Minibinder mutations against a bacterial DUF1801 domain-containing protein

A loop lysine flanked by glycines is the most distinctive residue of this site on the target, a bacterial DUF1801 domain-containing protein. The binder is a three-helix design of 64 residues. All structures and binding effects here are computed, and experiments might show something different.

Target sequence: MAENKTKPTSVSVADFVNGAEPPQRRAEAQQLIEMMERISGEPATMWGPSIIGFGRYAYTYESGHSGEAPRIAFSPRKSALTLYLGSEYPARDELLAKLGKHKKGKGCLYITKLADVDAAVLEEMIAASWRERLERYPL

Starting binder: QSVREKIKAAVREAVSSGEGNYDPDQLSLYFGFFYDELERLKTDEEIDKRLKEILEEYKRLISQ

In silico complex, binder last:
């Protein structure tokens, strides 16, 4: 039976955040953790070496292979915060247009500085993503 | 080209391939687990080669 490597780890989120570089990234990671914990009602958990995730869902491919993933997540990289909010939540393009400085990828959102984005718009995006993930993958 | 941009391009190419069974959110997250490894590689050629290997591993995992 093949097993997907996307599993949570027991590494302390606090220890990981305390080691993040530069110091601005530590403060930003804590802000995102507080926001995402409040919106999701789930504790922050490490997924792999550098992804902080909230909630979890199981998936199975038609082949029978299965895995788990966080419902929403982010990674405080040196060059940017990477937010894993997906691409299917309603009003995504409209919210991105109001957000402020960012780059988008497929399923990812890259923010160099939280100070460069509208916090209320970001919170709305996170909430929309959380609701869409619950609808797509019910408890 | 940064690792971030290379991952973004790799996801876009895989999704646009027309197979239609990739979940772009899961694929993006999957590549994200390798970000630190990819950043330690020294050349674009090494990064590109590793990205191809990671995608092939993902394809095998989902068994199309």
């Amino acid at each position: 039976m093949a097993e997907n490597k996307t599993k949570p780890t027991s590494v302390s989120v606090a220890d990981f955040v305390n080691g993040a570089e530069p110091p601005q990234r530590r403060a930003e990671a804590q802000q995102l953790i507080e926001m995402m914990e409040r919106i999701s009602g789930e504790p922050a958990t490490m997924w792999g070496p550098s992804i902080i995730g909230f909630g979890r869902y199981a998936y199975t491919y038609e082949s029978g292979h299965s895995g788990e993933a966080p419902r929403i997540a982010f990674s405080p990289r040196k060059s940017a915060l990477t937010l894993y909010l997906g691409s299917e939540y309603p009003a995504r393009d409209e919210l991105l247009a109001k957000l402020g400085k960012h780059k988008k990828g497929k399923g990812c959102l890259y923010i160099t500085k939280l100070a460069d984005v509208d916090a209320a718009v970001l919170e709305e995006m996170i909430a929309a993503s959380w609701r869409e993930r619950l609808e797509r993958y019910p408890l | 080209q940064s690792v971030r941009e290379k991952i973004k391009a790799a996801v876009r190419e895989a999704v646009s391939s027309g197979e239609g069974n990739y979940d772009p959110d899961q694929l993006s997250l999957y590549f994200g687990f390798f970000y630190d490894e990819l950043e330690r590689l020294k050349t674009d050629e090494e990064i590109d080669k590793r990205l191809k290997e990671i995608l092939e591993e993902y394809k095998r995992l989902i068994s199309q």

Each candidate is made from the best design so far and compared with it. Mutations always refer to the binder.

The first candidate is L61P, in helix 3, where the leucine's backbone hydrogen-bonds to target H65. The variant is predicted to bind worse and is dropped. It cannot be placed reliably on the target, possibly because proline distorts the end of the helix.

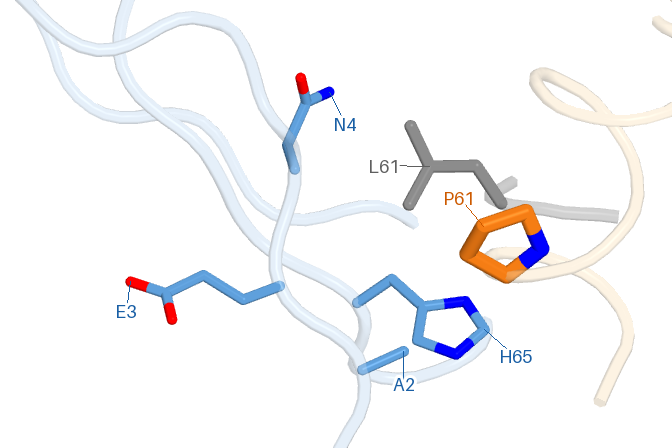
L61P laid onto the earlier pose, with the old side chain gray, the new one orange, and target A2, E3, N4 and H65 blue. In every panel, a dashed line is a polar contact in that particular model; a bond that most other predictions lack is treated as absent in the text.

N21D+D36P+I62L changes a loop asparagine with no steady contact, a helix 2 aspartate salt-bridged to target R77, and a helix 3 isoleucine contacting target Y61 and S63. What the set does is reduce predicted binding, leaving the pose uncertain. Proline within a helix is a suspect, though it is not tested alone.

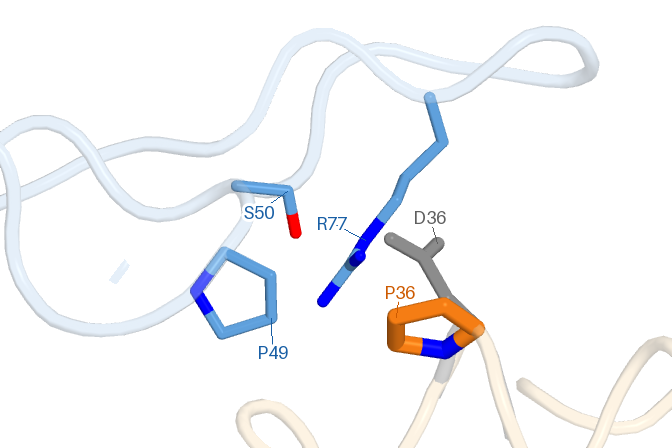
D36P on the earlier pose, near target P49, S50 and R77.

I62F replaces the isoleucine that rests against target Y61 and hydrogen-bonds through its backbone to target S63. With it in place, the modelled binder underperforms the best design so far. No clear pose emerges, and the ring may fit poorly here.

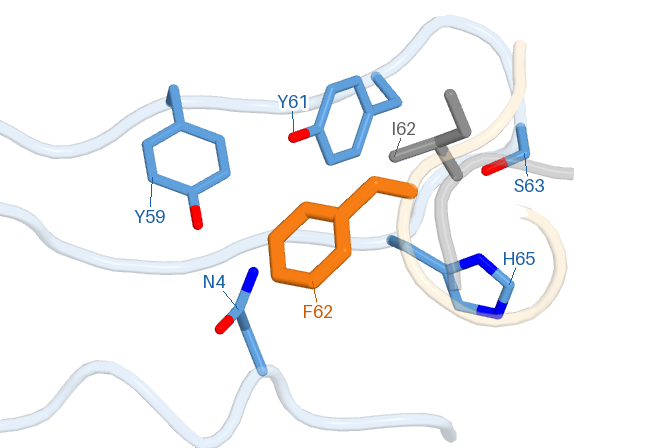
I62F on the earlier pose, near target Y59, Y61 and H65.

L61Q returns to the leucine whose backbone bonds to target H65. This variant is dropped for weaker predicted binding, with no dependable placement. Glutamine could make the same backbone bond, so the contacts do not explain the loss.

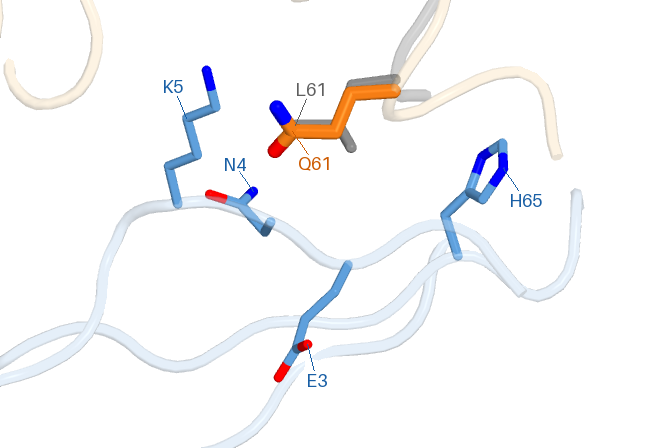
L61Q on the earlier pose, near target N4, K5 and H65.

I62Y puts tyrosine in place of the isoleucine beside target Y61. Its effect is to lower computed binding. The pose is unresolved, and together with I62F this suggests that the position prefers a compact side chain to an aromatic one.

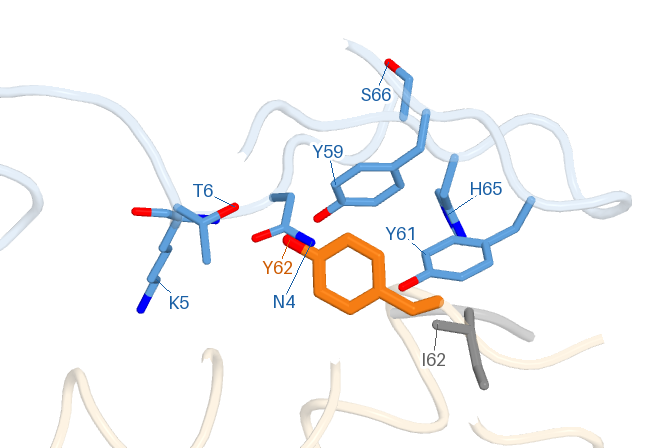
I62Y on the earlier pose, near target Y59, Y61 and H65.

Q26M+G32D+F33N alters helix 2. The glutamine contacts target Y59, Y61 and Y137, the glycine's backbone bonds to target R77, and the phenylalanine lies against target T6, W47, G48 and I51. With these in place, predicted binding falls behind and the placement is unclear. Lost hydrophobic packing could contribute, but the effects cannot be separated.

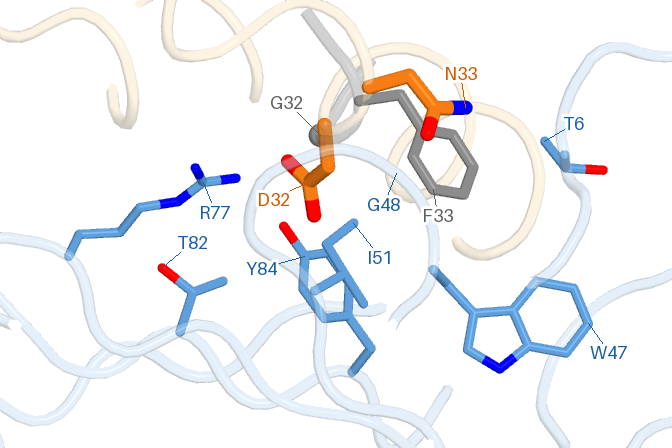
G32D+F33N on the earlier pose, near target W47, I51 and R77.

D25H+S28D+S63F replaces a helix 2 aspartate bonded to target S87 and R133, a nearby serine against target K106 and G107, and a helix 3 serine that only grazes the target. The variant is expected to bind worse and is set aside. It has no settled pose, perhaps because polar bonds to the target are lost.

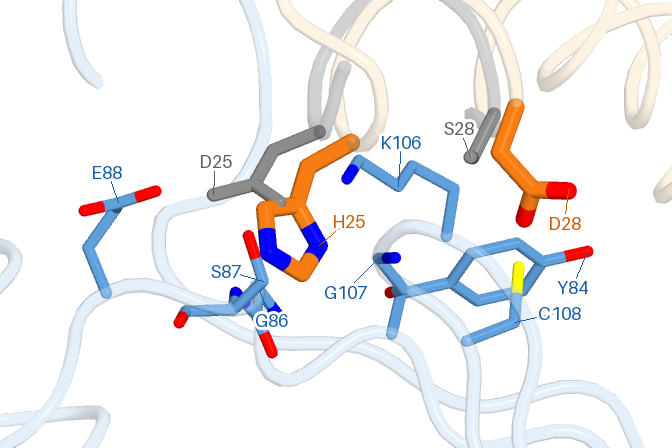
D25H+S28D on the earlier pose, near target S87, K106 and G107.

Q26L+S28H+S63Y changes the same serines, along with the glutamine that hydrogen-bonds to target Y61 and Y137. The combination weakens modelled binding and gives no trustworthy pose. Leucine's side chain cannot make those bonds, and histidine may crowd the target's lysine loop.

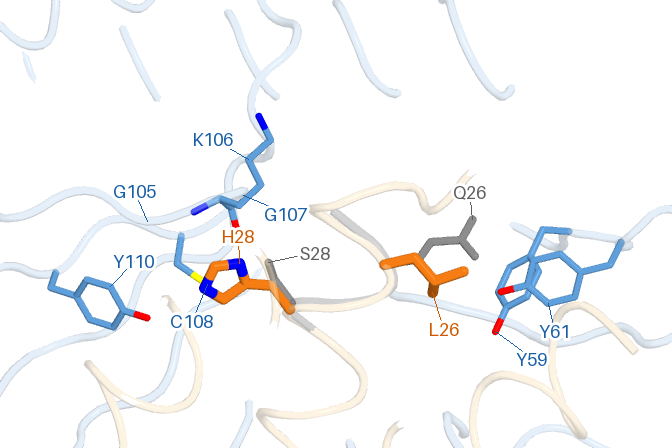
Q26L+S28H on the earlier pose, near target Y59, Y61, K106 and G107.

F33L removes the ring lying against target T6, W47, G48 and I51. With leucine in place, predicted binding roughly matches the best design so far, which is retained. The binder sits differently, its L33 meeting target P70 and Y84 and bonding through the backbone to target R133. The tie therefore does not show that leucine can fill the ring's original place.

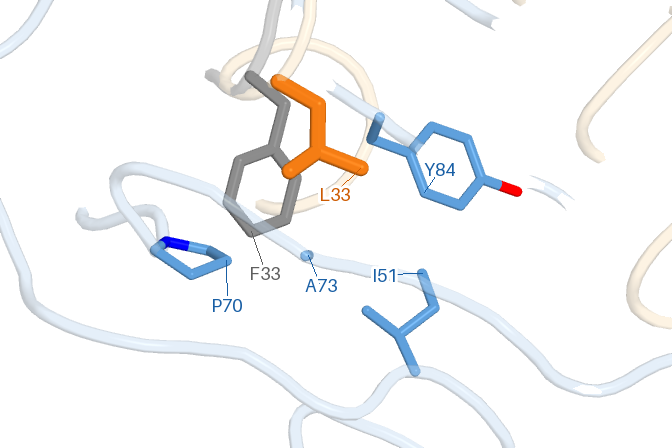
F33L with the old binder laid onto the new pose, near target I51, P70 and Y84.

D36Q neutralizes the aspartate paired with target R77. The variant is discarded, as its computed binding is worse. Its placement is uncertain, and the missing salt bridge is a likely cause.

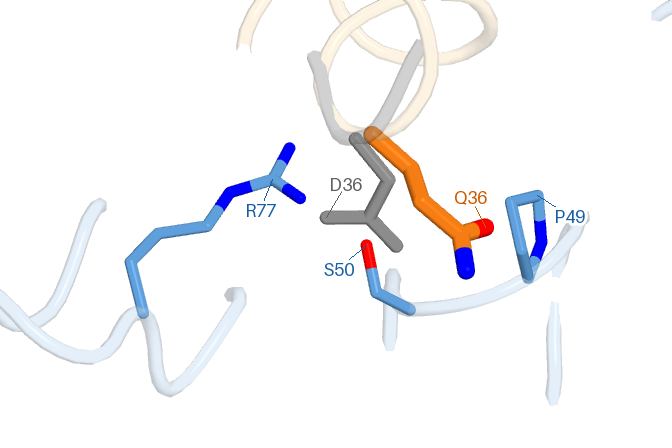
D36Q on the earlier pose, near target P49, S50 and R77.

D25S+R60T+I62E changes the aspartate bonded to target S87 and R133, a helix 3 arginine brushing target H65, and the isoleucine against target Y61. What these do is reduce expected binding, with no clear pose. Losing either the salt bridge or the nonpolar contact could be responsible.

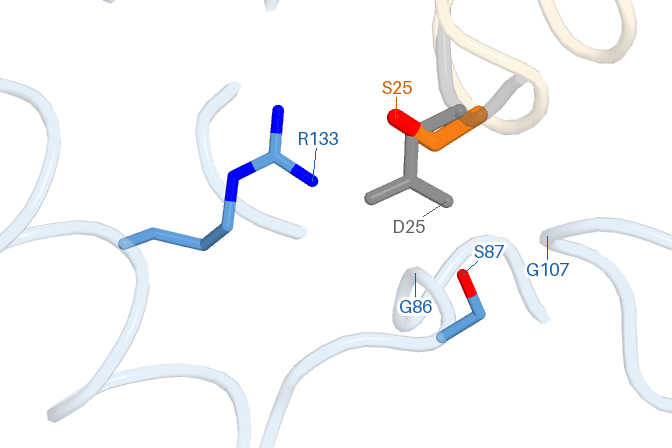
D25S on the earlier pose, near target G86, S87 and R133.

L29K replaces the helix 2 leucine nestled among target I51, P70 and Y84. With lysine there, the binder is predicted to fall far below the best design so far. It finds no reliable pose, probably because burying a charge in this hydrophobic patch is costly.

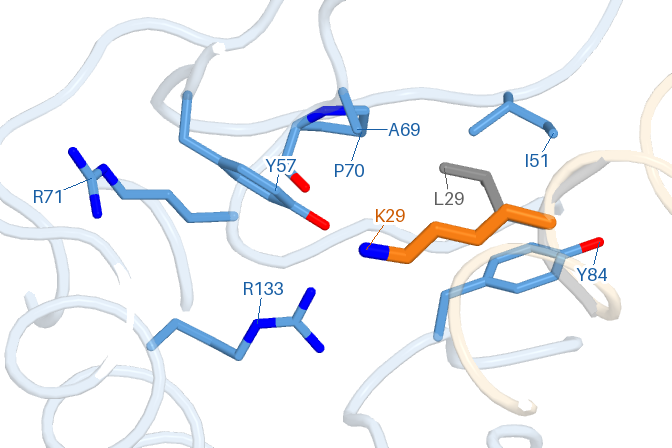
L29K on the earlier pose, near target I51, P70 and Y84.

K8E reverses the charge of a helix 1 lysine that touches target K104, G105 and Y110 and bonds to the backbone of that K104. The variant is a keeper, with far better predicted binding, and becomes the best design so far. Binder E8 still lies against target G105 and Y110, and now hydrogen-bonds to target Y110 and the K106 backbone. An acid probably suits this lysine-rich stretch better than another positive charge does. Elsewhere, binder E37 gains a salt bridge to target K5, while binder S28 loses its bond to the target K106 backbone.

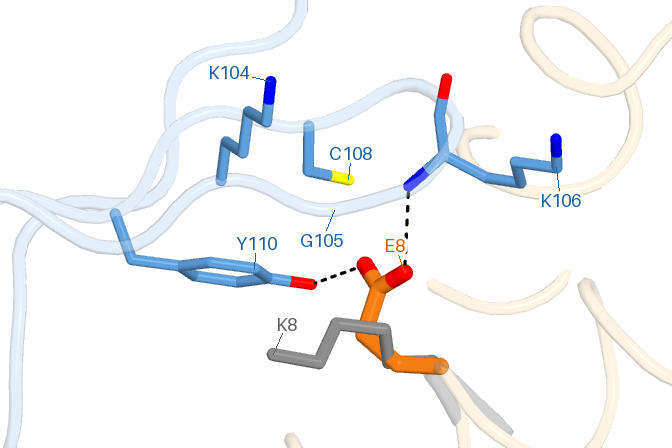
K8E beside target K104, G105, K106 and Y110.

S28H, now on the K8E background, enlarges the serine lying against target G107. It sharply reduces modelled binding and leaves the pose undetermined. So close to the target's backbone, there is probably little room for a ring.

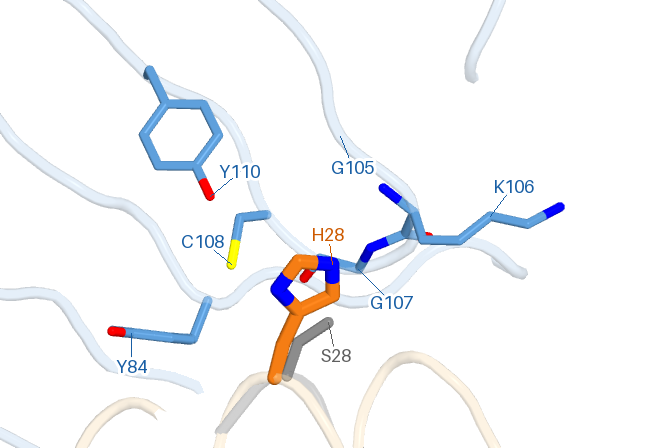
S28H on the earlier pose, near target K106, G107 and C108.

D25E+F34L+S63A lengthens the aspartate bonded to target S87 and R133, replaces a helix 2 phenylalanine against target K5, and trims a serine with only glancing contact. With these in place, predicted binding drops far behind, without a dependable pose. The aspartate's bonds may need its exact reach, although the other mutations could share the blame.

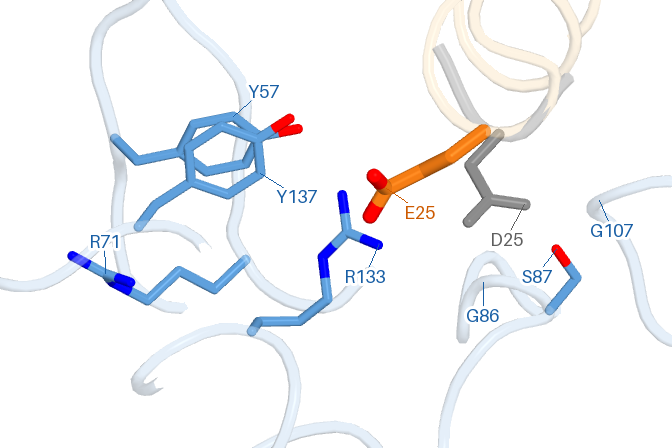
D25E on the earlier pose, near target G86, S87 and R133.

E5D+S16D+Q26H changes two helix 1 residues with no steady target contact, plus the glutamine bonded to target Y137. The variant is predicted to bind better, and all three mutations are carried forward. Binder D5 and D16 form salt bridges with target K103 and K106 respectively, and binder H26 rests against target Y59. Closer charge pairing is a plausible reason, but no single mutation can be credited.

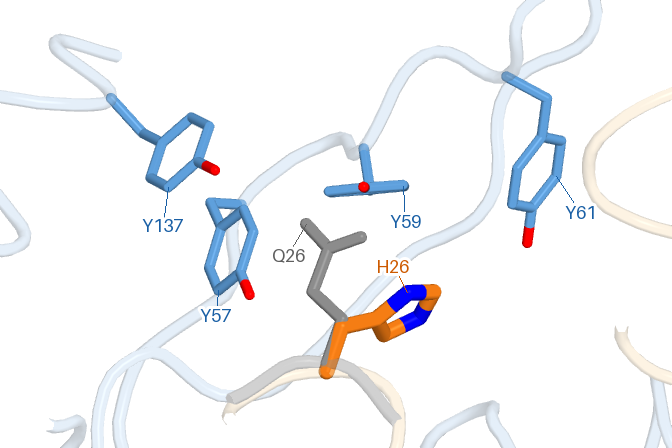
Q26H among target Y57, Y59, Y61 and Y137.

D25F+H26E+S28M replaces the aspartate bonded to target S87 and R133, the histidine against target Y59, and the serine now bonded to the target G107 backbone. What this does is cut computed binding severely. The binder shifts to another pose, with its F25 against target K5, W47 and G48, its E26 bonded to target S50, and its M28 scarcely reaching the target. The original arrangement probably cannot accommodate this much change.

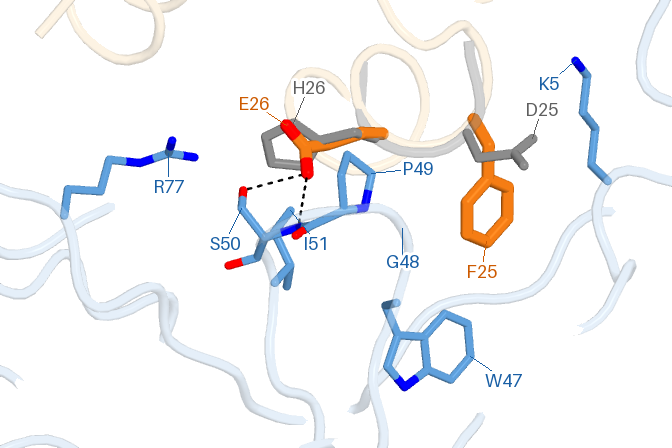
D25F+H26E with the old binder laid onto the new pose, near target W47, S50 and I51.

R12S shortens a helix 1 arginine that only skims target K106. With serine in place, the binder is predicted to outbind the best design so far, and the mutation is kept. Binder S12 sits against target K106, while binder H26 gains a hydrogen bond to target Y57 and binder L29 reaches target A69. Removing a bulky positive charge beside the lysine probably helps.

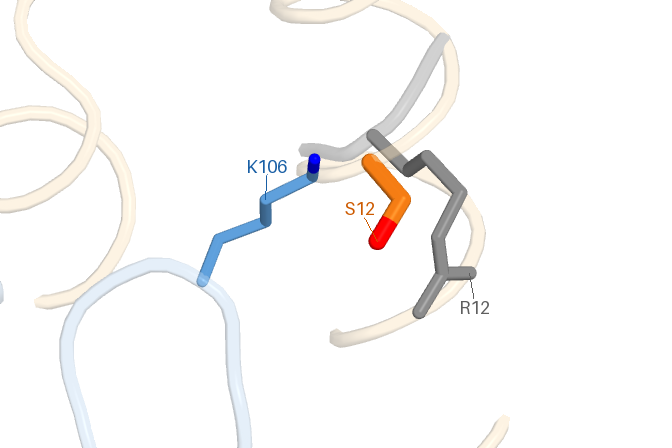
R12S beside target K106.

The best design overall is K8E+E5D+S16D+Q26H+R12S. It has a confidently modelled interface and is predicted to bind far better than the start.

Final binder: QSVRDKIEAAVSEAVDSGEGNYDPDHLSLYFGFFYDELERLKTDEEIDKRLKEILEEYKRLISQ

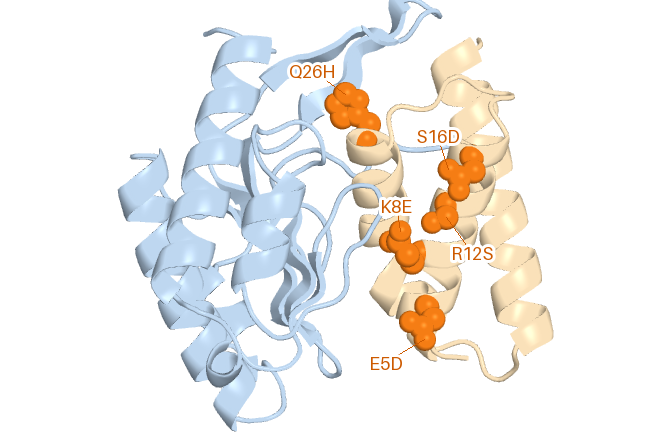
The final complex, with the target pale blue, the binder pale orange, and side chains that differ from the start as orange spheres.

The predictions favor a binder whose helix 1 offers acidic or small side chains to the target's lysine-rich stretch from K103 to K106. Glutamate at binder position 8 has the strongest support, and serine at 12 also helps on its own. Aspartates at 5 and 16, and histidine at 26 among the target's tyrosines, are supported only as a group.

On binder helix 2, the predictions favor a hydrophobic leucine at 29 for target I51, P70 and Y84, and a small serine at 28 against target G107. Aspartate at 25 bonds to target S87 and R133 and seems worth keeping, though it is never changed alone. Aspartate at 36 is preferred to glutamine, even though its final partner is target S50 rather than R77. Phenylalanine at 33 covers the patch around target W47, while leucine ties in a different pose. On helix 3, leucine at 61 and isoleucine at 62 remain the preferred choices. The things to avoid are positive charge facing the target's lysines, lysine at 29, bulk at 28, aromatic rings at 62, and proline in the helices.